Mutations in a nanobody designed against TagF

The target was TagF, a protein associated with the bacterial type VI secretion system. The site was centred on a loop where acidic and hydrophobic side chains lie side by side, together with a nearby helix.

Target sequence: MILPGFYGKMPATGDFVARRLPGDFVRVWDRWLAQHIVPLMGQEKWPGSTALRFLAGPASFGASAGIILQSADRVGRQFPLTVVAQLSEAPFQLAHAQAWFAEIEETAIAAQQGELTPDELDAALTALPVPPVEPGSEIITDLVMWTAHSDIFDIDPQSPAETLERIFAASWETS

Starting nanobody (VHH): EVQLVESGGGVVQPGGSLRLSCVASRITVSGSATAWYRQTPGNQRDWLATILRSGTKLYADSVKGRFTVSRDNAKNTVYLQMNSLRPEDTALYYCRDTWYGYWGQGTLVTVSS

The predicted pose of the binder on its target:
């Protein structure tokens, strides 16, 4: 069973929050977000409620799946909110589980907008149905990202900015 | 100048197979990621499969196990092998270069019961 944790800032709190995530993941992830994602926040090309979906593998952040949202704390200090599930040891190809990503996005956006406390976000994530984890033929080794309205892109974790700009530009292709 | 041309569509019975081709010009398929989508009338295009630059293959849940994406760099072509076809697979099928955002014109697949 995949149960997401979360890390970052929410308007309902004055400090960083972290739930159900390994400390080693949080340390590496926090640094990476500060270096590469925080500089993109607040820019016109990243709409405020657009979630950046991801799959990560052993060559980047370890096997995981989740979303990144722009966010801020109670006093407006900006830092992303991440909702992420650590994937099991069994190979799992989560290339398209639109319902699962859409559910965690909807829940996380409520938190981003100040509608949920950390305990309420925790409870809501715990209540979501998750697809069963099944062995797949391919495992993401590095990092891929997309939005609900974009293609799936390879991401170089050392230089993500240009590709992220293309992801956000592609999100203008909606119905 | 970039063009993507799909071919291989047609009419097939349920349970049958088809292989679609996407031939690229002015870009190389080895240097890009290519995705397959399909569309029924009145609906948005649904993502089906992607082959990344690395060769990693990703599939939508609705087609995983039935469809296989592959790439032939010498022919500058991406394929979609579709097996165990169902009436609900009837659609116009498109390939797309994801880096530059180009679409092909589409190839029609009809699965008649």
């Amino acid at each position: 069973m995949i149960l997401p944790g979360f890390y970052g800032k929410m308007p309902a709190t004055g400090d960083f929050v972290a739930r159900r995530l390994p400390g080693d993941f949080v340390r590496v992830w926090d640094r990476w977000l500060a270096q590469h994602i925080v500089p993109l926040m607040g820019q016109e090309k990243w709409p405020g409620s657009t979630a950046l979906r991801f799959l990560a593998g052993p060559a980047s952040f370890g096997a995981s799946a989740g979303i990144i949202l722009q966010s801020a704390d109670r006093v407006g200090r900006q830092f992303p909110l991440t909702v992420v599930a650590q994937l099991s040891e069994a190979p799992f190809q989560l290339a398209h589980a639109q319902a699962w990503f859409a559910e965690i996005e909807e829940t996380a956006i409520a938190a981003q907008q100040g509608e949920l406390t950390p305990d309420e976000l925790d409870a809501a994530l715990t209540a979501l149905p998750v697809p069963p984890v099944e062995p797949g033929s391919e495992i993401i080794t590095d990092l891929v990202m997309w939005t609900a309205h974009s293609d799936i892109f390879d991401i170089d974790p050392q230089s993500p900015a240009e590709t992220l700009e293309r992801i956000f530009a592609a999100s203008w292709e909606t119905s | 100048e970039v063009q993507l041309v799909e071919s291989g569509g047609g009419v097939v019975q349920p349970g049958g197979s088809l292989r679609l081709s996407c031939v690229a010009s002015r870009i190389t398929v080895s240097g890009s990621a290519t995705a397959w989508y399909r569309q029924t009338p009145g609906n948005q295009r649904d993502w089906l499969a992607t082959i990344l630059r690395s060769g990693t293959k990703l599939y939508a849940d609705s087609v995983k196990g039935r469809f296989t994406v592959s790439r032939d760099n010498a022919k500058n072509t991406v394929y979609l092998q579709m097996n165990s076809l169902r009436p609900e697979d009837t659609a116009l099928y498109y390939c797309r270069d994801t880096w530059y955002g180009y679409w092909g014109q589409g190839t029609l697949v009809t699965v008649s019961s």

All structures and outcomes were computed rather than measured, with each mutation judged by how a structure prediction model rated the interface. Numbering is sequential along each chain and follows no antibody scheme.

At the start, binder Y37, R96 and T98 met target D151, binder W47 and L58 covered target I152, and binder L52 and R53 held target D154. Binder W99 lay against the target helix at E162, T163 and R166. Each step was made from, and compared with, the best design so far, called the parent sequence.

Step 1. T56N, in CDR2, greatly reduced predicted binding. Binder T56 had only grazed target loop residues E138 and I140, yet with asparagine the model could not place the nanobody reliably. Such light contacts do not explain the size of the loss, though an amide may fit here less well than a compact hydroxyl side chain.

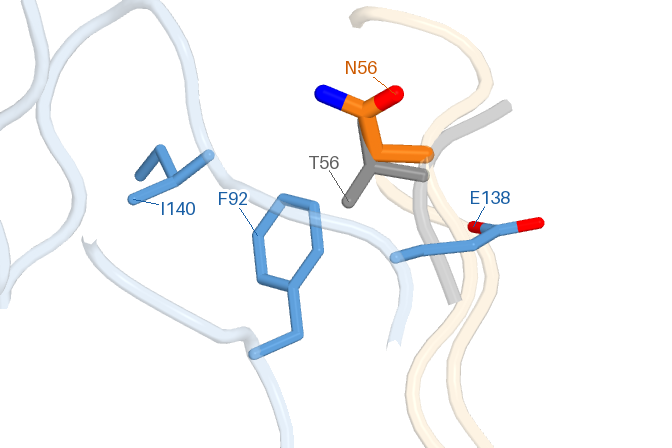
Binder T56N near target F92, E138 and I140, with the old side chain in gray, the new one in orange and target residues in blue. Only one of the repeated predictions is pictured each time, with dashes for its possible hydrogen bonds; the text follows the consensus of the predictions, so the two can differ.

Step 2. With L58Q in CDR2 and W99I in CDR3, the modelled interface deteriorated sharply. Binder L58 had rested on target I152, while binder W99 had spanned target E162, T163 and R166, with a backbone hydrogen bond to R166. No dependable pose remained. One hydrophobic side chain had become polar and another smaller, and this step could not separate their effects.

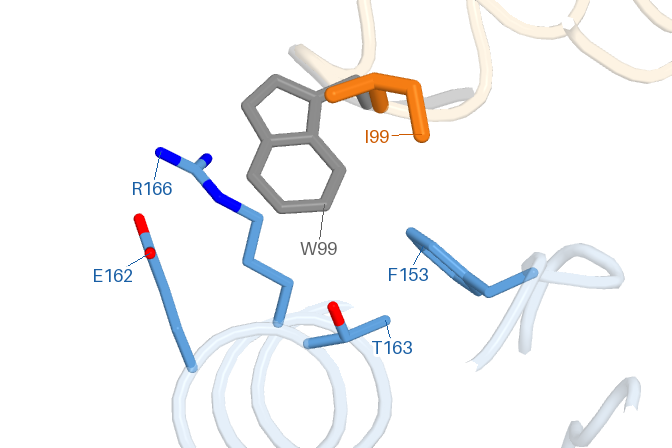
Binder W99I, laid onto the parent's pose, with target F153, E162, T163 and R166.

Step 3. The predicted effect of L52I, in CDR2, was strongly negative. The leucine had lain against target D154, and the mutant had no well-defined position on TagF. Isoleucine is the same size and similarly hydrophobic but branches closer to the backbone, which suggests that shape mattered here.

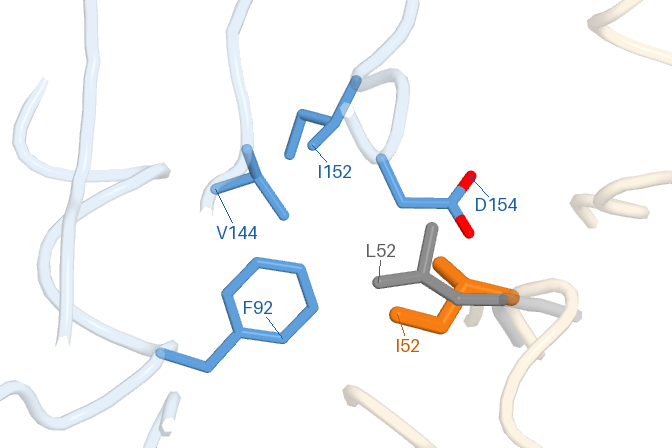
Binder L52I with target F92, V144, I152 and D154.

Step 4. A nanobody carrying S54A in CDR2 and W99I in CDR3 was predicted to bind far worse. Binder S54 had only brushed target D154, whereas binder W99 had supplied the contact with the helix. The mutant's placement was uncertain. Loss of the broad indole ring is a plausible cause, but the missing serine hydroxyl may also have contributed.

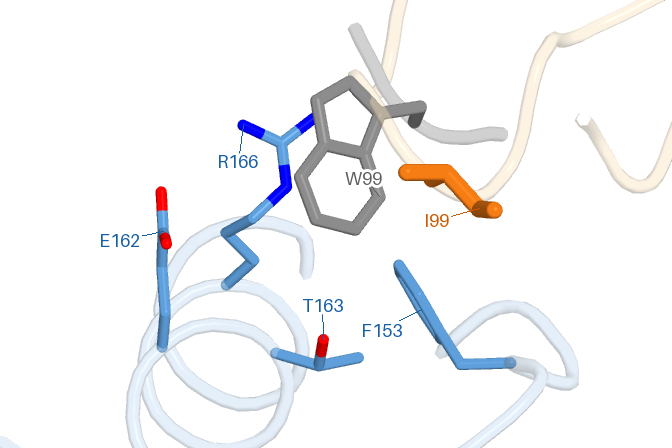
Binder W99I beside target F153, E162, T163 and R166.

Step 5. R96P, in CDR3, made the nanobody much less likely to bind, by the model. The arginine had leaned on target D151 and formed a salt bridge with it, and no convincing complex emerged with proline. Proline has no charge to offer the aspartate, and its constrained backbone may also have disturbed the base of CDR3.

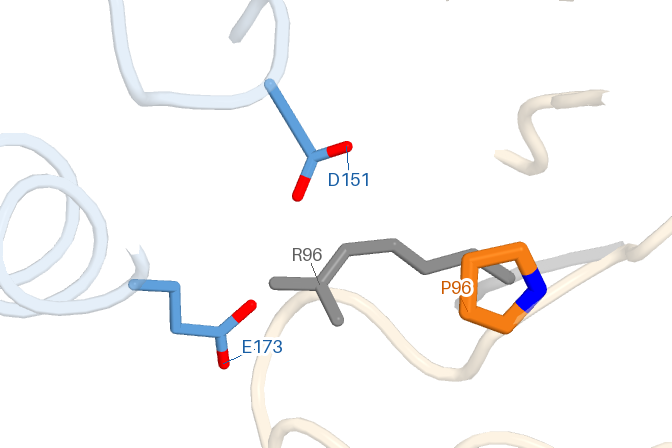
Binder R96P, laid onto the parent's pose, with target D151 and E173.

Step 6. Predicted binding fell steeply with R53G, in CDR2. Binder R53 had held target D154 through a salt bridge and a backbone hydrogen bond, and the model could not settle on a pose for the mutant. Glycine removed the charge pairing and may have loosened the backbone as well.

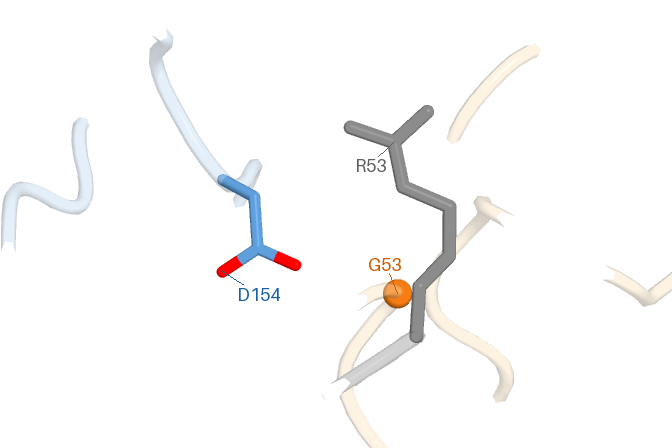
Binder R53G with target D154.

Step 7. L58Q alone, in CDR2, had a large negative predicted effect. The leucine's contact with target I152 gave way to an unreliable pose, probably because a polar amide is a poor partner for a hydrocarbon surface. This mutation was enough to produce a loss like that of step 2, leaving the separate effect of W99I unresolved.

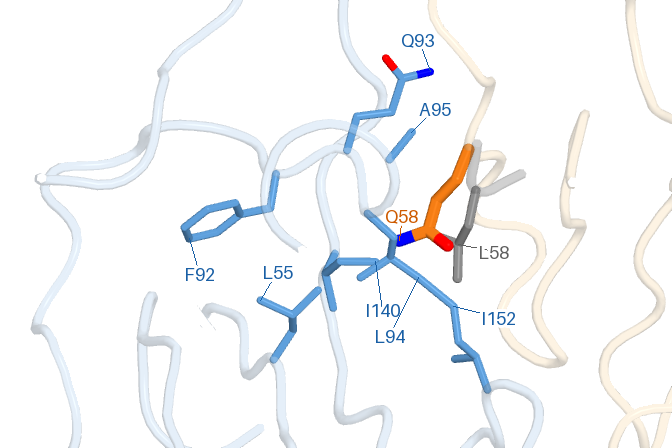
Binder L58Q among target L55, F92, Q93, L94, A95, I140 and I152.

Step 8. The modelled interface deteriorated greatly with R96S, in CDR3. Serine is short and neutral, so it could not replace the salt bridge to target D151, and the binding geometry became uncertain. Because serine lacks proline's backbone restrictions, this step and step 5 together pointed to loss of the arginine itself as the likely cause.

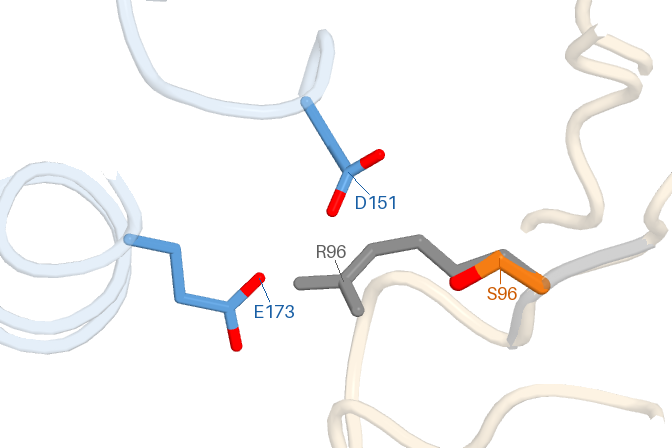
Binder R96S, laid onto the parent's pose, with target D151 and E173.

Step 9. S32H, in CDR1, improved predicted binding. Neither serine nor histidine touched the target consistently, but binder L52 gained a hydrophobic contact with V144 on a target strand. The effect seems to have been indirect, perhaps through the larger side chain adjusting how CDR2 sat. S32H was carried forward into the parent sequence.

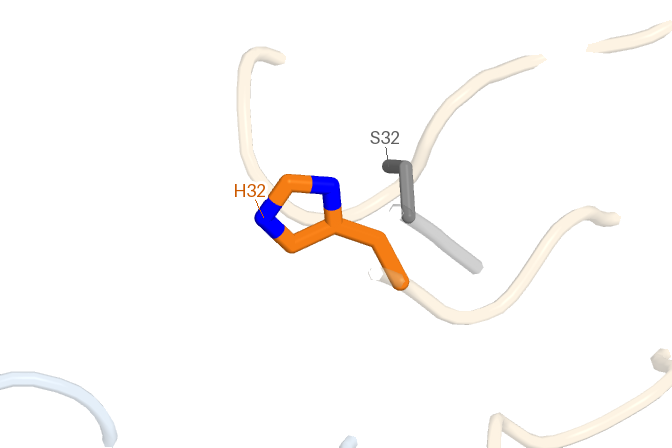
Binder S32H, with no target residue close enough to be drawn.

Step 10. Combining L58Y in CDR2 with R96K in CDR3 reduced predicted binding. Binder L58 by now touched target L94 as well as I152, and tyrosine kept both while reaching target L55 and I140. The lysine preserved the salt bridge to target D151, but binder R53 lost its packing against target D154. A wider set of contacts at position 58 thus did not ensure a better interface, although neither mutation could be blamed alone.

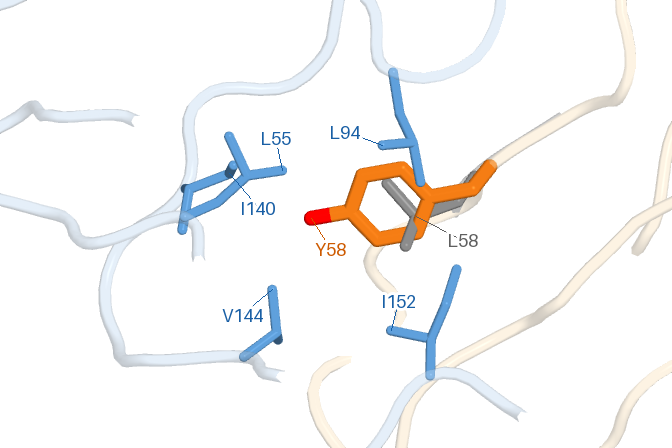
Binder L58Y with target L55, L94, I140, V144 and I152.

Step 11. With Y59W, in CDR2, the nanobody was predicted to bind much worse. The tyrosine had made only glancing contact with target A95, yet the mutant could not be positioned with confidence. The contacts offer little explanation, but the bulkier ring may have disturbed the segment carrying binder L58.

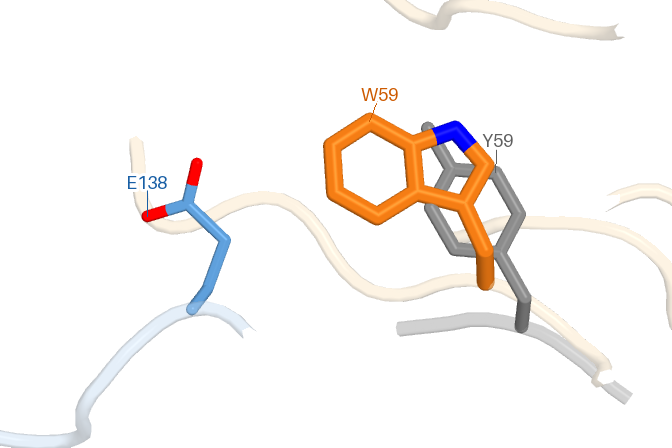
Binder Y59W with target E138.

Step 12. L58I, in CDR2, had a negative predicted effect. Isoleucine stayed against target L94 but exchanged target I152 for I140, and binder framework residue D61 gained a contact with target H96. The loss was milder than with glutamine, suggesting that hydrophobicity met part of this position's need and that leucine's shape was better suited to reaching I152.

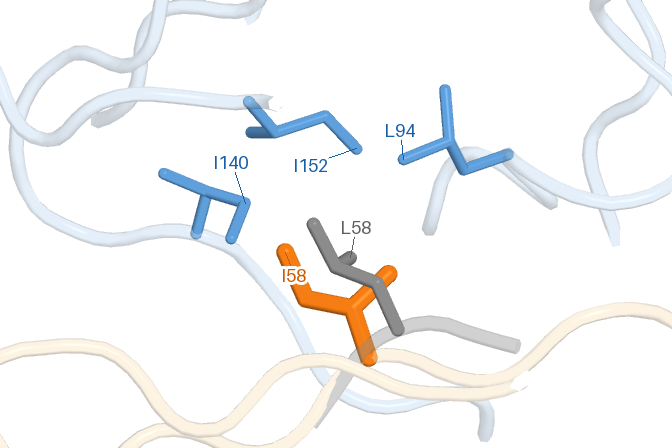
Binder L58I with target L94, I140 and I152.

Step 13. The adjacent CDR2 mutations G55Q and T56I left the nanobody far less likely to bind, by the model. Binder G55 had no regular target contact, and binder T56 only skimmed target E138, I139 and I140. The mutant gave no trustworthy pose. The CDR2 turn may have needed glycine's flexibility, or position 56 a small polar side chain, and the paired change could not tell these apart.

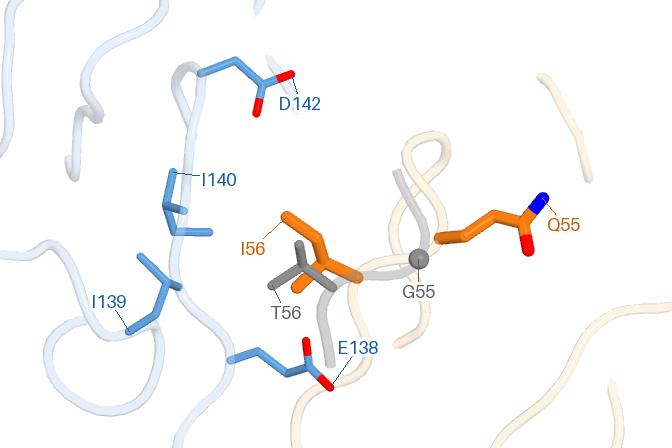
Binder T56I and G55Q with target E138, I139, I140 and D142.

Step 14. Predicted binding was sharply reduced by W99Y, in CDR3. Tryptophan had stretched across target E162, T163 and R166, whereas tyrosine left the complex poorly defined. An aromatic ring as such was apparently not enough, and the larger indole probably covered the nonpolar parts of these helix side chains better.

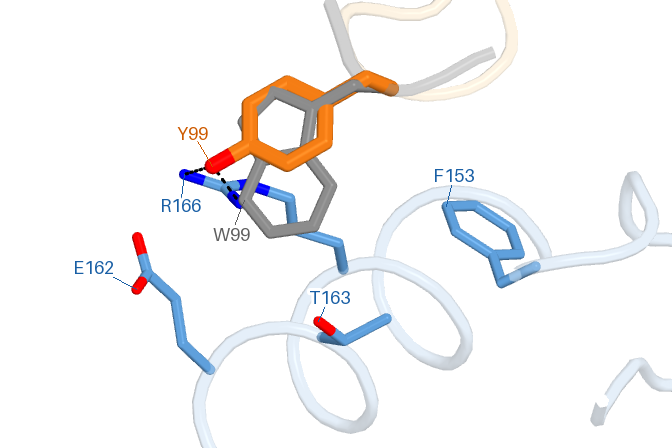
Binder W99Y with target F153, E162, T163 and R166.

Step 15. T98R, in CDR3, caused a large deterioration in the modelled interface. The threonine had sat against target D151, and with arginine the model found no secure placement. A positive charge near an aspartate can be favorable, but D151 was already paired with binder R96, and a second long cation may have crowded or repelled the first.

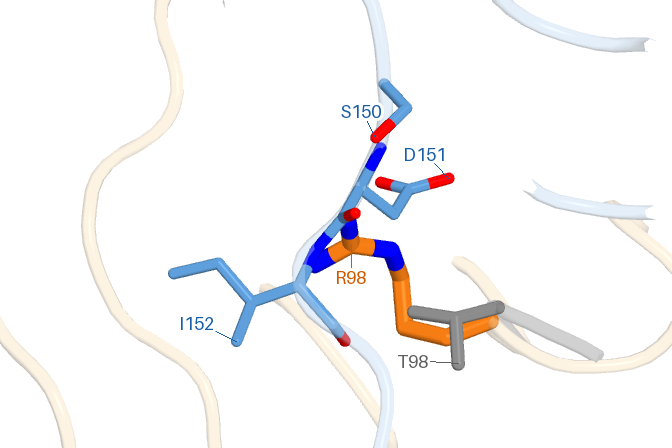
Binder T98R, laid onto the parent's pose, with target S150, D151 and I152.

Step 16. The predicted effect of T56S, in CDR2, was positive. Light contact with target E138, I139 and I140 became light contact with target I140 and T141, a shift that does not by itself explain the gain. Serine keeps threonine's hydroxyl without its methyl group, and a preference for a small hydroxyl side chain would also fit steps 1 and 13. T56S joined S32H in the parent sequence.

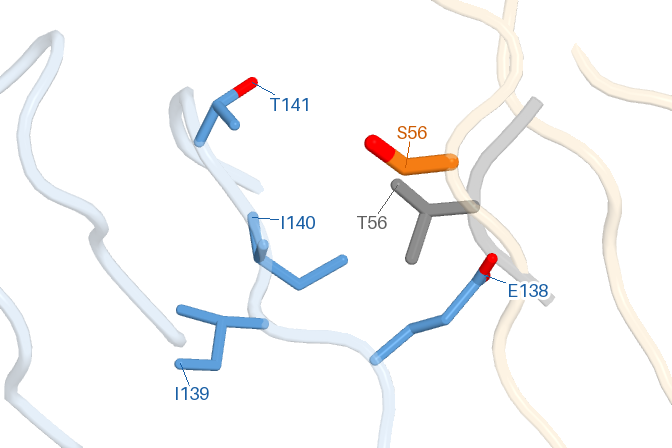
Binder T56S with target E138, I139, I140 and T141.

Step 17. With K57T in CDR2 and T98P in CDR3, the modelled interface improved. Binder position 57 brushed target E138 both before and after. The proline kept the contact with target D151 and added one with target F153, while binder S54 gained a hydrogen bond to target D142. Proline's compact ring may have suited the aromatic neighbour and steadied CDR3, but neither mutation was tested alone. Both were kept.

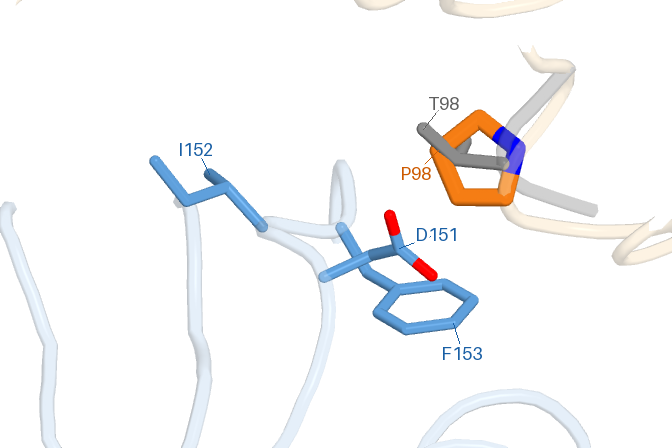
Binder T98P with target D151, I152 and F153.

The best design overall carried S32H, T56S, K57T and T98P. It was predicted to bind far better than the starting nanobody, and its interface was modelled with confidence.

Final sequence: EVQLVESGGGVVQPGGSLRLSCVASRITVSGHATAWYRQTPGNQRDWLATILRSGSTLYADSVKGRFTVSRDNAKNTVYLQMNSLRPEDTALYYCRDPWYGYWGQGTLVTVSS

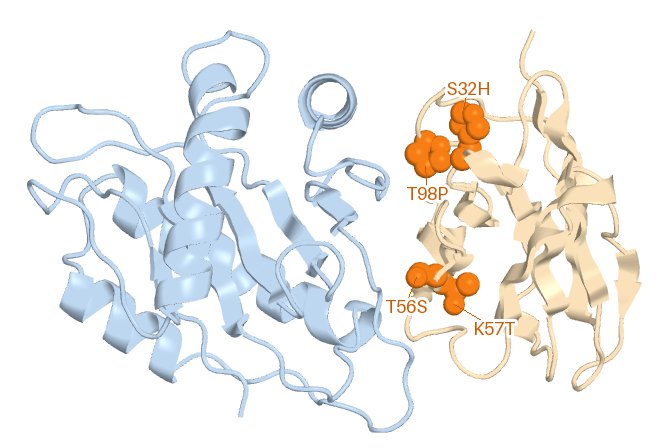
The whole final complex, with the target in pale blue, the binder in pale orange and the side chains that differ from the start as orange spheres.

The predictions favored a binder that paired both aspartates of the central target loop with arginines: binder R96 at target D151, supported by a hydrogen bond from binder Y37, and binder R53 at target D154. Around these charges they favored leucines, with binder L52 against target V144 and D154, and binder L58 against target L94, I140 and I152. On the target helix at E162, T163 and R166, they favored tryptophan at binder position 99. The binder's framework also took part in the final model, although it was never varied: W47 met target I152, D61 met target A95 and H96, and K64 met target Q93.

At the edges of this core, the preferred binder had a small hydroxyl side chain at 56, a serine at 54 hydrogen bonding to target D142, histidine at 32, and proline at 98 together with threonine at 57. The predictions argued against removing either arginine, adding another at 98, shrinking W99, making position 58 polar, or enlarging positions 56 and 59. They also disfavored isoleucine in place of either leucine, which suggests that this site calls for a match in side-chain shape as well as in charge and hydrophobicity.